Q: The target is the ribosomal protein eL8/eL30/eS12/Gadd45 domain-containing protein from Clostridia: MNNKDKVLSMLGFAQKAGKLVSGESAVKAVYKKGQIYLLILADDFGENRKKFWSHIAAEDNIPVIVVSSKKELGVAVGLSPRALLGITDKQMAIAIEKYMQ

The starting nanobody, numbered sequentially, is: QVQLQESGGGLVQAGGSLRLSCAASGRTSSILVVGWFRQAPGKEREFVAAIQLRLGITKYVDSVKGRFTISRDNSKNTVYLEMNSLKPEDTAVYYCGAALFIRNDPSPAEYYDYWGQGTQVTVSS

Predicted complex (target, then binder):
């Protein structure tokens, strides 16, 4: 299983465990509460949107990963295509980050 | 903004060693990945190694595995490239780059948002 598939599997687990929020509006709301430990962006998200979220997260030392596609991210969490996910559990965030590289 | 400065280049005989440094200044807490690249005259820029600063995860191009080690000292905002068993084909200008997000493949140069000015490494036979 390659690293992308491991990340996608962990996203499905995080969604089922209630440890993931998806979509820009929901992520923004939970982000303001300080409950996001990792942002995940689709590779086919717009370049200006990836830059916007990366710079915001950098100010708060929240890691950002870019992986997969909107379609695959949506499938992994049982939803329509998703450009942006937020992980709300610190240990799951670290585990997902470790699969990048 | 982030500024990067490479140092530690020079002339060394084949089989020798050098340690390059990439010192970051400015908004250094925003940096998630530092990569080393090299460019010989008339050639395209080549990925050498990268490190994810938070977890220390490293990646190398195959031609340098076992000879080069990338490492970090987060307290000094500095990343190192320790180069051992140097060969004439390692001769190049070495650049460090910094990225603000993590991706699976750190090798494309376009991934990096900030670059240093480069440091020359010359390996003589």
């Amino acid at each position: 299983m390659n690293n992308k598939d491991k990340v996608l599997s962990m996203l499905g687990f995080a969604q089922k465990a209630g440890k993931l929020v998806s979509g820009e509006s929901a992520v923004k709301a939970v982000y303001k509460k300080g409950q996001i430990y990792l942002l995940i962006l689709a590779d086919d998200f717009g370049e200006n949107r990836k830059k916007f979220w990366s710079h915001i997260a950098a100010e708060d030392n929240i890691p950002v990963i870019v992986v997969s596609s909107k379609k695959e991210l949506g499938v992994a969490v049982g939803l329509s295509p998703r450009a942006l996910l937020g992980i709300t559990d610190k240990q799951m965030a670290i585990a997902i980050e470790k699969y990048m590289q | 903004q982030v500024q990067l400065q490479e140092s530690g280049g020079g002339l060394v005989q084949a089989g020798g060693s050098l340690r390059l440094s990439c010192a970051a200044s400015g908004r250094t807490s925003s940096i998630l990945v530092v990569g080393w690249f090299r460019q010989a005259p008339g050639k395209e820029r080549e990925f050498v190694a990268a490190i994810q600063l938070r977890l220390g995860i490293t990646k190398y191009v195959d031609s340098v595995k076992g000879r080069f080690t990338i490492s970090r000292d987060n307290s000094k905002n500095t990343v190192y490239l320790e180069m051992n068993s140097l060969k004439p084909e390692d001769t190049a200008v070495y650049y460090c780059g910094a990225a603000l997000f993590i991706r699976n493949d750190p090798s494309p140069a376009e991934y990096y948002d900030y670059w240093g000015q480069g440091t020359q490494v010359t390996v003589s036979s």

A: All structures and binding outcomes here are computed rather than measured.

Q: The first trial is L32I, in CDR1, where leucine rests against the target's P63. What happens?

A: It underperforms the starting design in silico and has no reliable pose. Isoleucine branches closer to the backbone, which may fit poorly here. The start remains the baseline.

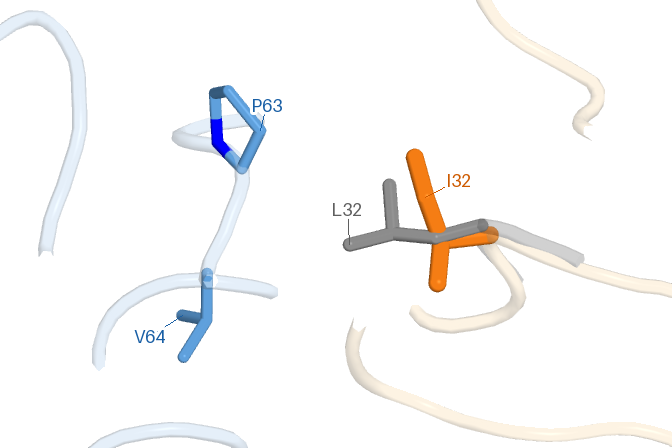
L32I near the target's P63 and V64, with the old side chain gray, the new one orange and target residues blue. Only one of the repeated predictions is pictured each time, with dashes for its possible hydrogen bonds; the text counts only contacts that most of the models share.

Q: What about T58S with I102G? T58, in CDR2, has no consistent contact. I102, in CDR3, forms backbone hydrogen bonds with the target's V64 and V66 and packs against I65, E97 and M100.

A: The pair is predicted to bind much worse, with no dependable pose. Glycine removes the packing side chain and may loosen the backbone pairing, though its effect is not separated from T58S.

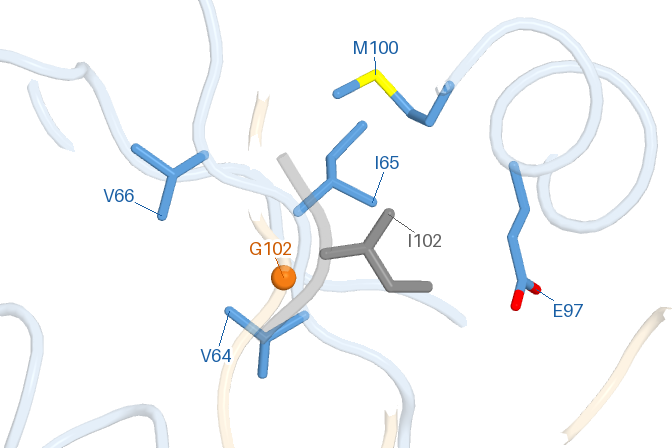
I102G, overlaid on the earlier pose, with target residues V64 to V66, E97 and M100.

Q: Next come L55H and L100D. L55, in CDR2, lies against the target's E97 and K98, and L100, in CDR3, against its H55.

A: They come out far behind in the prediction, and the binder's placement is uncertain. Both replace leucine with something more polar, so either could cost hydrophobic contact.

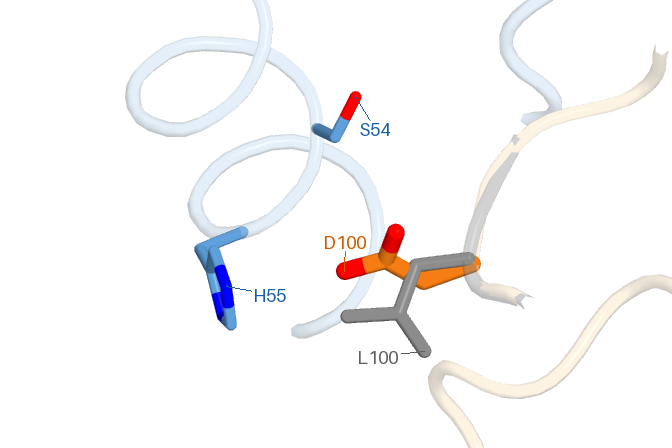
L100D, overlaid on the earlier pose, with the target's S54 and H55.

Q: How does L32M fare, replacing the leucine on the target's P63?

A: It is expected to reduce affinity. Methionine still packs against P63, so the contacts do not explain the loss.

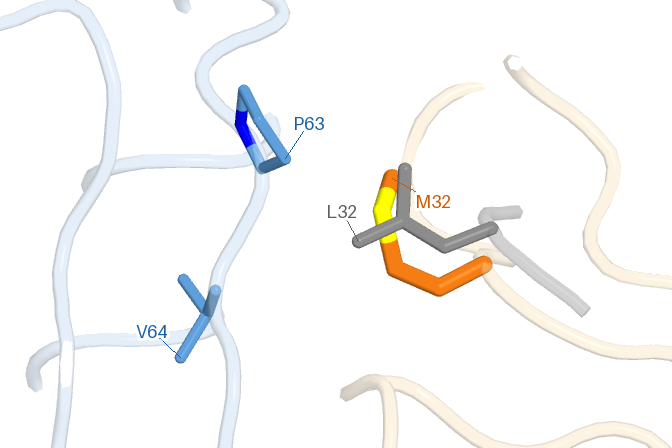
L32M beside the target's P63 and V64.

Q: And L32N, at that same contact with P63?

A: This is predicted to bind better and becomes the baseline. Asparagine only grazes the target's P63 and V64. However, the binder's F101 gains packing against L41 and K50, and its Q52 trades a hydrogen bond to the M100 backbone for one to E97. The benefit may come from the binder settling differently.

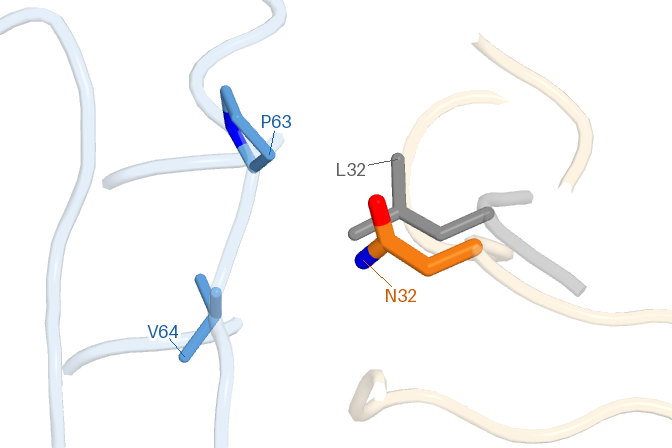
L32N beside the target's P63 and V64.

Q: S29, in CDR1, lightly touches the target's A58 and N61. What does S29F do?

A: It underperforms badly in silico. The ring packs against the target's A58 and E59, but may be too bulky for the loop to sit comfortably.

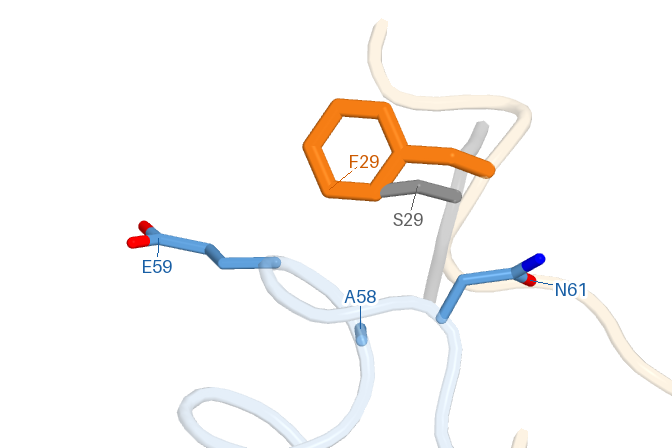
S29F with the target's A58, E59 and N61.

Q: What if that serine near A58 and N61 becomes tryptophan, S29W?

A: That is also predicted to be very harmful. Tryptophan lies against the target's A58. Together, the two aromatics suggest this spot suits a small residue.

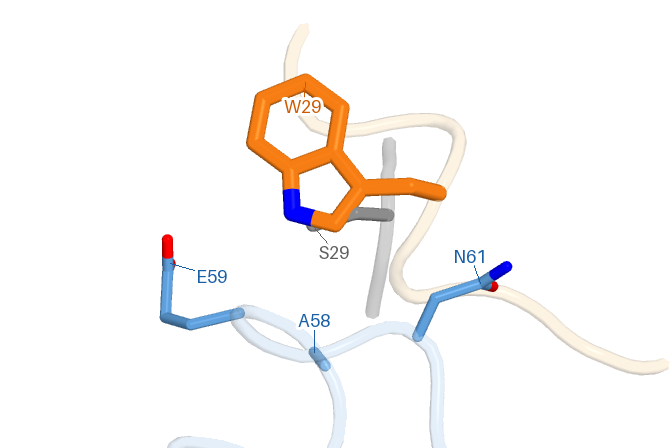
S29W with the target's A58, E59 and N61.

Q: Now N104L and Y111H, both in CDR3. N104 rests on the target's M100, while Y111 has no lasting contact.

A: The pair comes out far ahead in the prediction, and both changes join L32N in the baseline. L104 keeps M100 and also reaches the target's N3, K4 and V67, while H111 makes no regular contact. The binder's S29 now packs against A58, and its R27 loses a salt bridge to E59. Leucine covering a partly hydrophobic patch is a plausible cause, but neither change is tested alone.

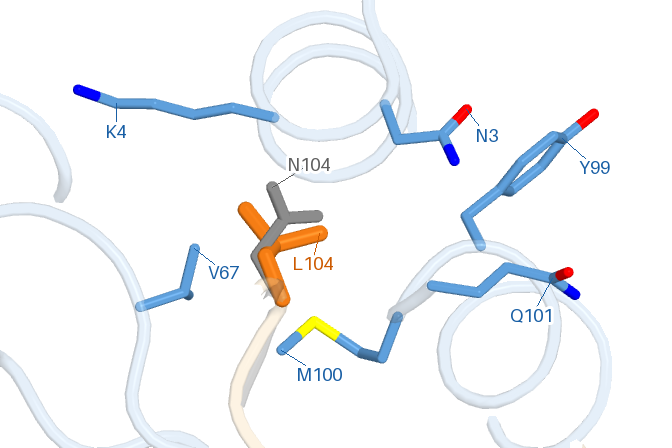
N104L with target residues including N3, K4, V67 and M100.

Q: What about R54N with R103I? R54, in CDR2, packs against the target's P63 and forms a salt bridge with E97. R103, in CDR3, lies on V66, close to the target's similarly charged K50.

A: They are expected to reduce affinity sharply, and no reliable pose emerges. Asparagine cannot form the salt bridge, and isoleucine has less reach than arginine. Either might matter.

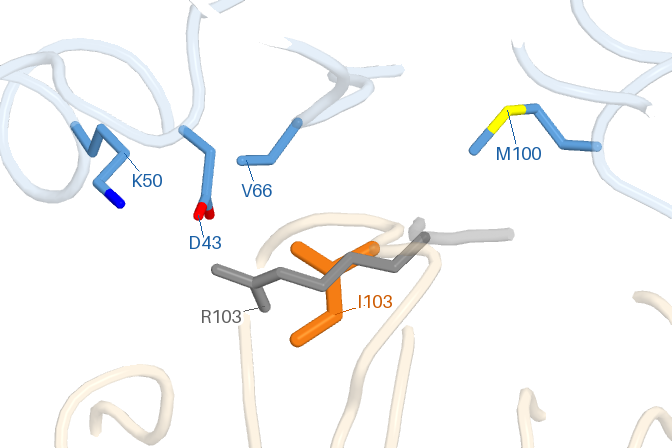
R103I with the target's D43, K50, V66 and M100.

Q: How does R103G do alone, at that position by the target's V66 and K50?

A: It falls far behind in the prediction, without a trustworthy pose. Losing the V66 packing and making the loop more flexible probably outweigh any relief from charge repulsion.

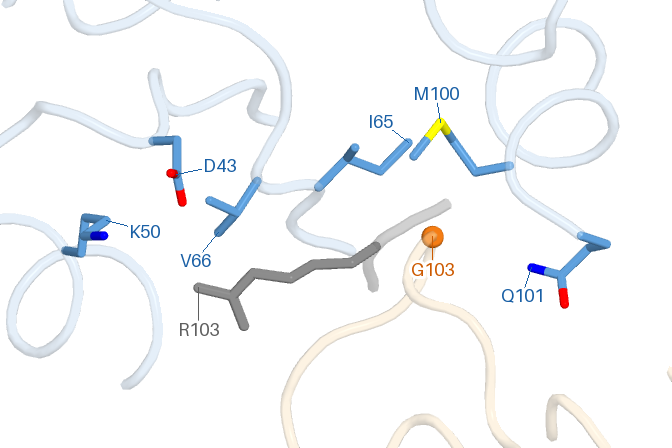
R103G with target residues including K50, I65 and V66.

Q: Next are L55T and R103S. The leucine packs against the target's E97 and K98, and the arginine against V66.

A: The variant is predicted to bind much worse. T55 only brushes E97, and S103 only brushes V66 and M100. CDR1 makes new contacts, including R27's salt bridge to the target's E59, but the binder loses its Q52 bond to E97, S29 packing on A58 and L100 packing on K51. Shortening both side chains likely sacrifices too much contact.

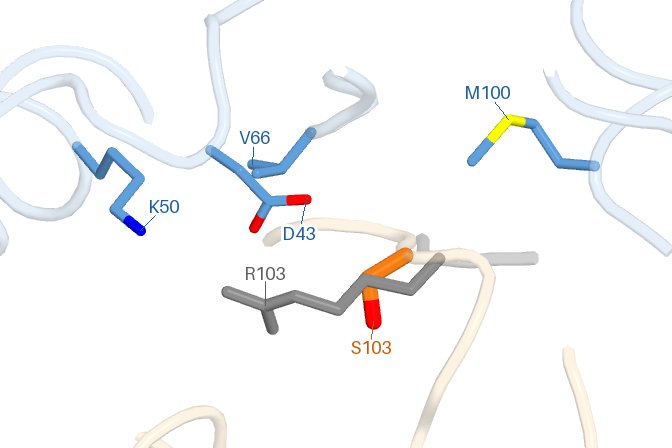
R103S with the target's D43, K50, V66 and M100.

Q: N32 just skims the target's P63 and V64. What happens with N32W?

A: It is predicted to be harmless but no real help, so N32 stays. Tryptophan packs against the target's N61, I62 and P63. There is evidently room for bulk, yet the extra contact brings no clear gain.

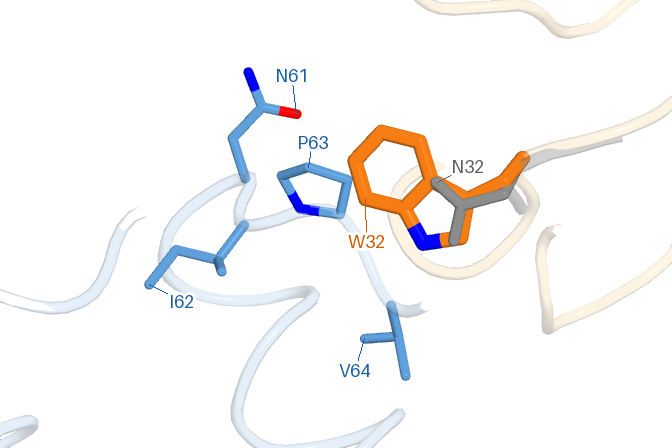
N32W with target residues N61 to V64.

Q: And R103Y, replacing the arginine on the target's V66 and near K50?

A: It comes out about level in the prediction, and the baseline keeps R103. Tyrosine preserves the V66 packing without a charge. This suggests that a side chain large enough to cover V66 matters more than the charge does.

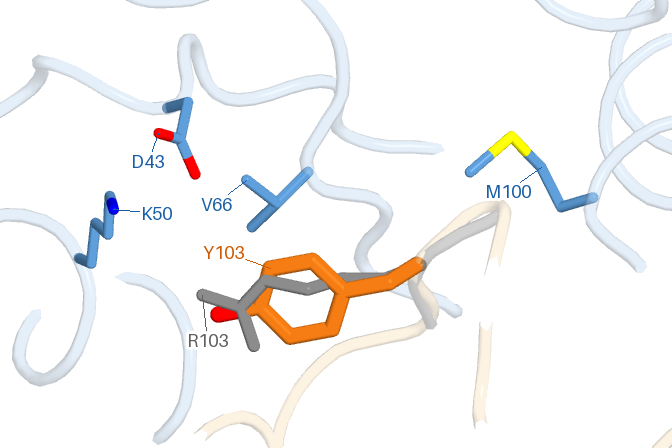
R103Y with the target's D43, K50, V66 and M100.

Q: The binder's F101, in CDR3, contacts the target's L41, K50, S54, V64 and V66. What does F101L do?

A: It underperforms in silico. Leucine keeps S54, V64 and V66 but misses L41 and K50, and the binder's S29 and L100 lose their packing on A58 and K51. The broad ring probably fills this largely hydrophobic site more completely.

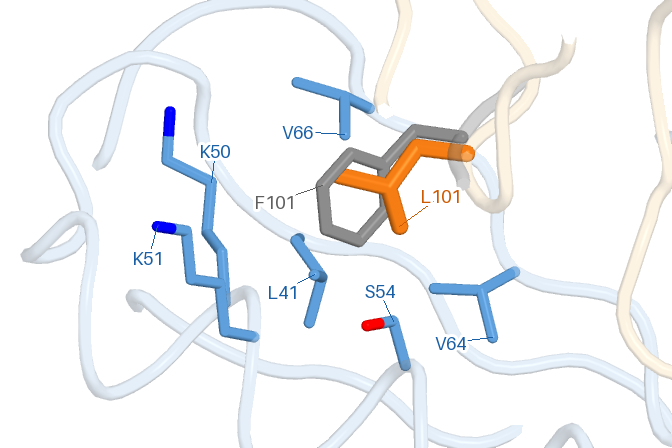
F101L with target residues including L41, K50, V64 and V66.

Q: What about S30Y with L100Q? S30, in CDR1, has slight contact with the target's A58, and L100 packs against K51.

A: Together they are predicted to be very harmful. Y30 lies against the target's H55 and A58 and hydrogen-bonds to E59, while Q100 hydrogen-bonds to H55. The binder's F101 loses L41, and S29 loses its packing on A58. The new bonds apparently do not repay the lost packing.

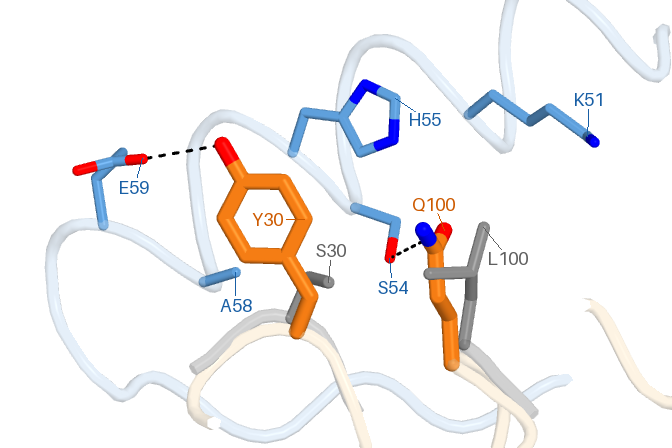
L100Q and S30Y with target residues including K51, H55, A58 and E59.

Q: How does N32K fare, where asparagine grazes the target's P63 and V64?

A: It is expected to reduce affinity greatly. Lysine makes only faint contact with the target's A58, I62 and V64. The binder's F101 picks up K51, while L100 loses it and S29 no longer packs against A58. A charge may be unwelcome beside these nonpolar residues.

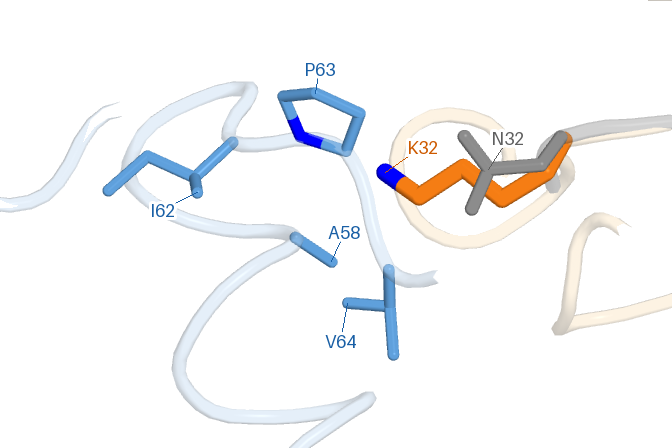
N32K with the target's A58, I62, P63 and V64.

Q: Next are F101Q and R103N. F101 sits among the target's L41, K50, S54, V64 and V66, and R103 also lies on V66.

A: They come out behind in the prediction. The glutamine hydrogen-bonds to the target's S54 and keeps V66, while the asparagine only skims V66 and M100. CDR1 contacts rearrange, and the binder's L100 loses K51. Smaller polar residues probably cover this surface poorly, though the two effects cannot be separated.

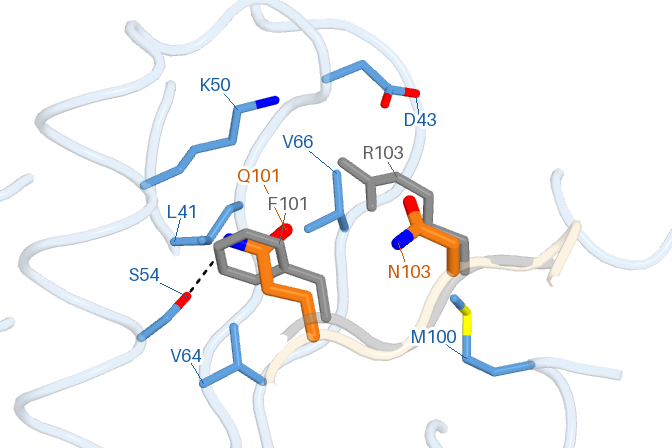
F101Q and R103N with target residues including L41, S54, V64 and V66.

Q: What does S30Y do alone, replacing the serine that brushes the target's A58?

A: It is predicted to bind worse. Tyrosine packs against the target's H55 and A58, so added bulk beside this helix again seems unhelpful. The loss is smaller than with L100Q included, suggesting that L100Q does harm of its own in that pair.

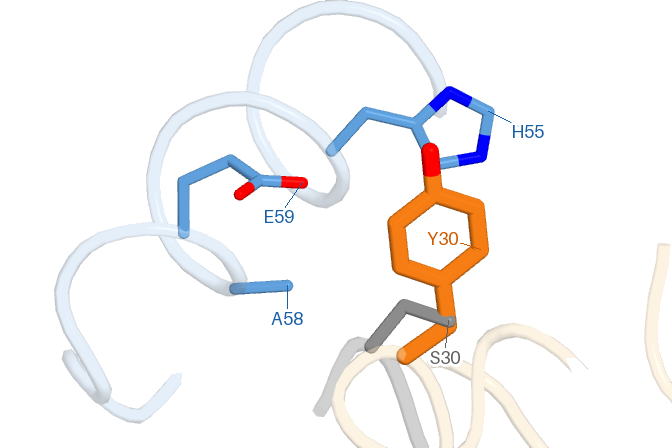
S30Y with the target's H55, A58 and E59.

Q: Which design is best overall?

A: The one carrying L32N, N104L and Y111H far outperforms the start in silico, with a confidently modelled interface: QVQLQESGGGLVQAGGSLRLSCAASGRTSSINVVGWFRQAPGKEREFVAAIQLRLGITKYVDSVKGRFTISRDNSKNTVYLEMNSLKPEDTAVYYCGAALFIRLDPSPAEHYDYWGQGTQVTVSS

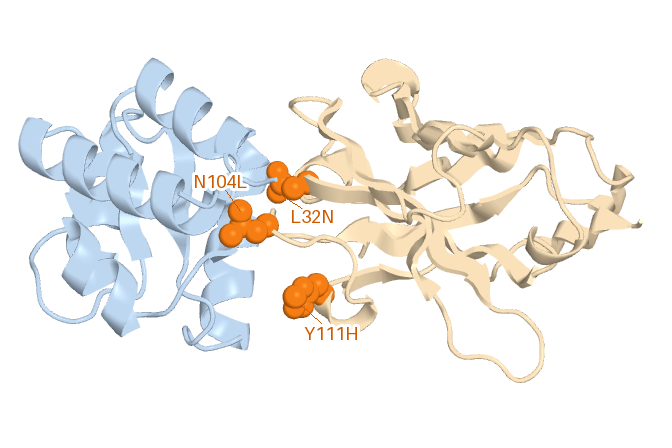
The final complex, with the target pale blue, the binder pale orange and the changed side chains as orange spheres.

Q: What does this target want from a binder?

A: The predictions favor a CDR3 that pairs its backbone with the target's V64 to V66 strand and covers the surrounding surface. That means phenylalanine at binder position 101, reaching L41 and K50, and a large residue such as arginine or tyrosine at 103, over V66. The best design also has I102 against the target's I65 and M100, L100 against K51, and L104 against N3, K4, V67 and M100, though these positions are only varied alongside other changes.

In CDR2, the modelled interface uses Q52 and R54 to bond with the target's E97, with L55 and I57 packing around K98. In CDR1, the predictions favor serine at 29 and 30, and asparagine or tryptophan at 32. They argue against aromatics at 29 or 30, lysine at 32, glycine at 103, and giving up CDR3 packing for new hydrogen bonds.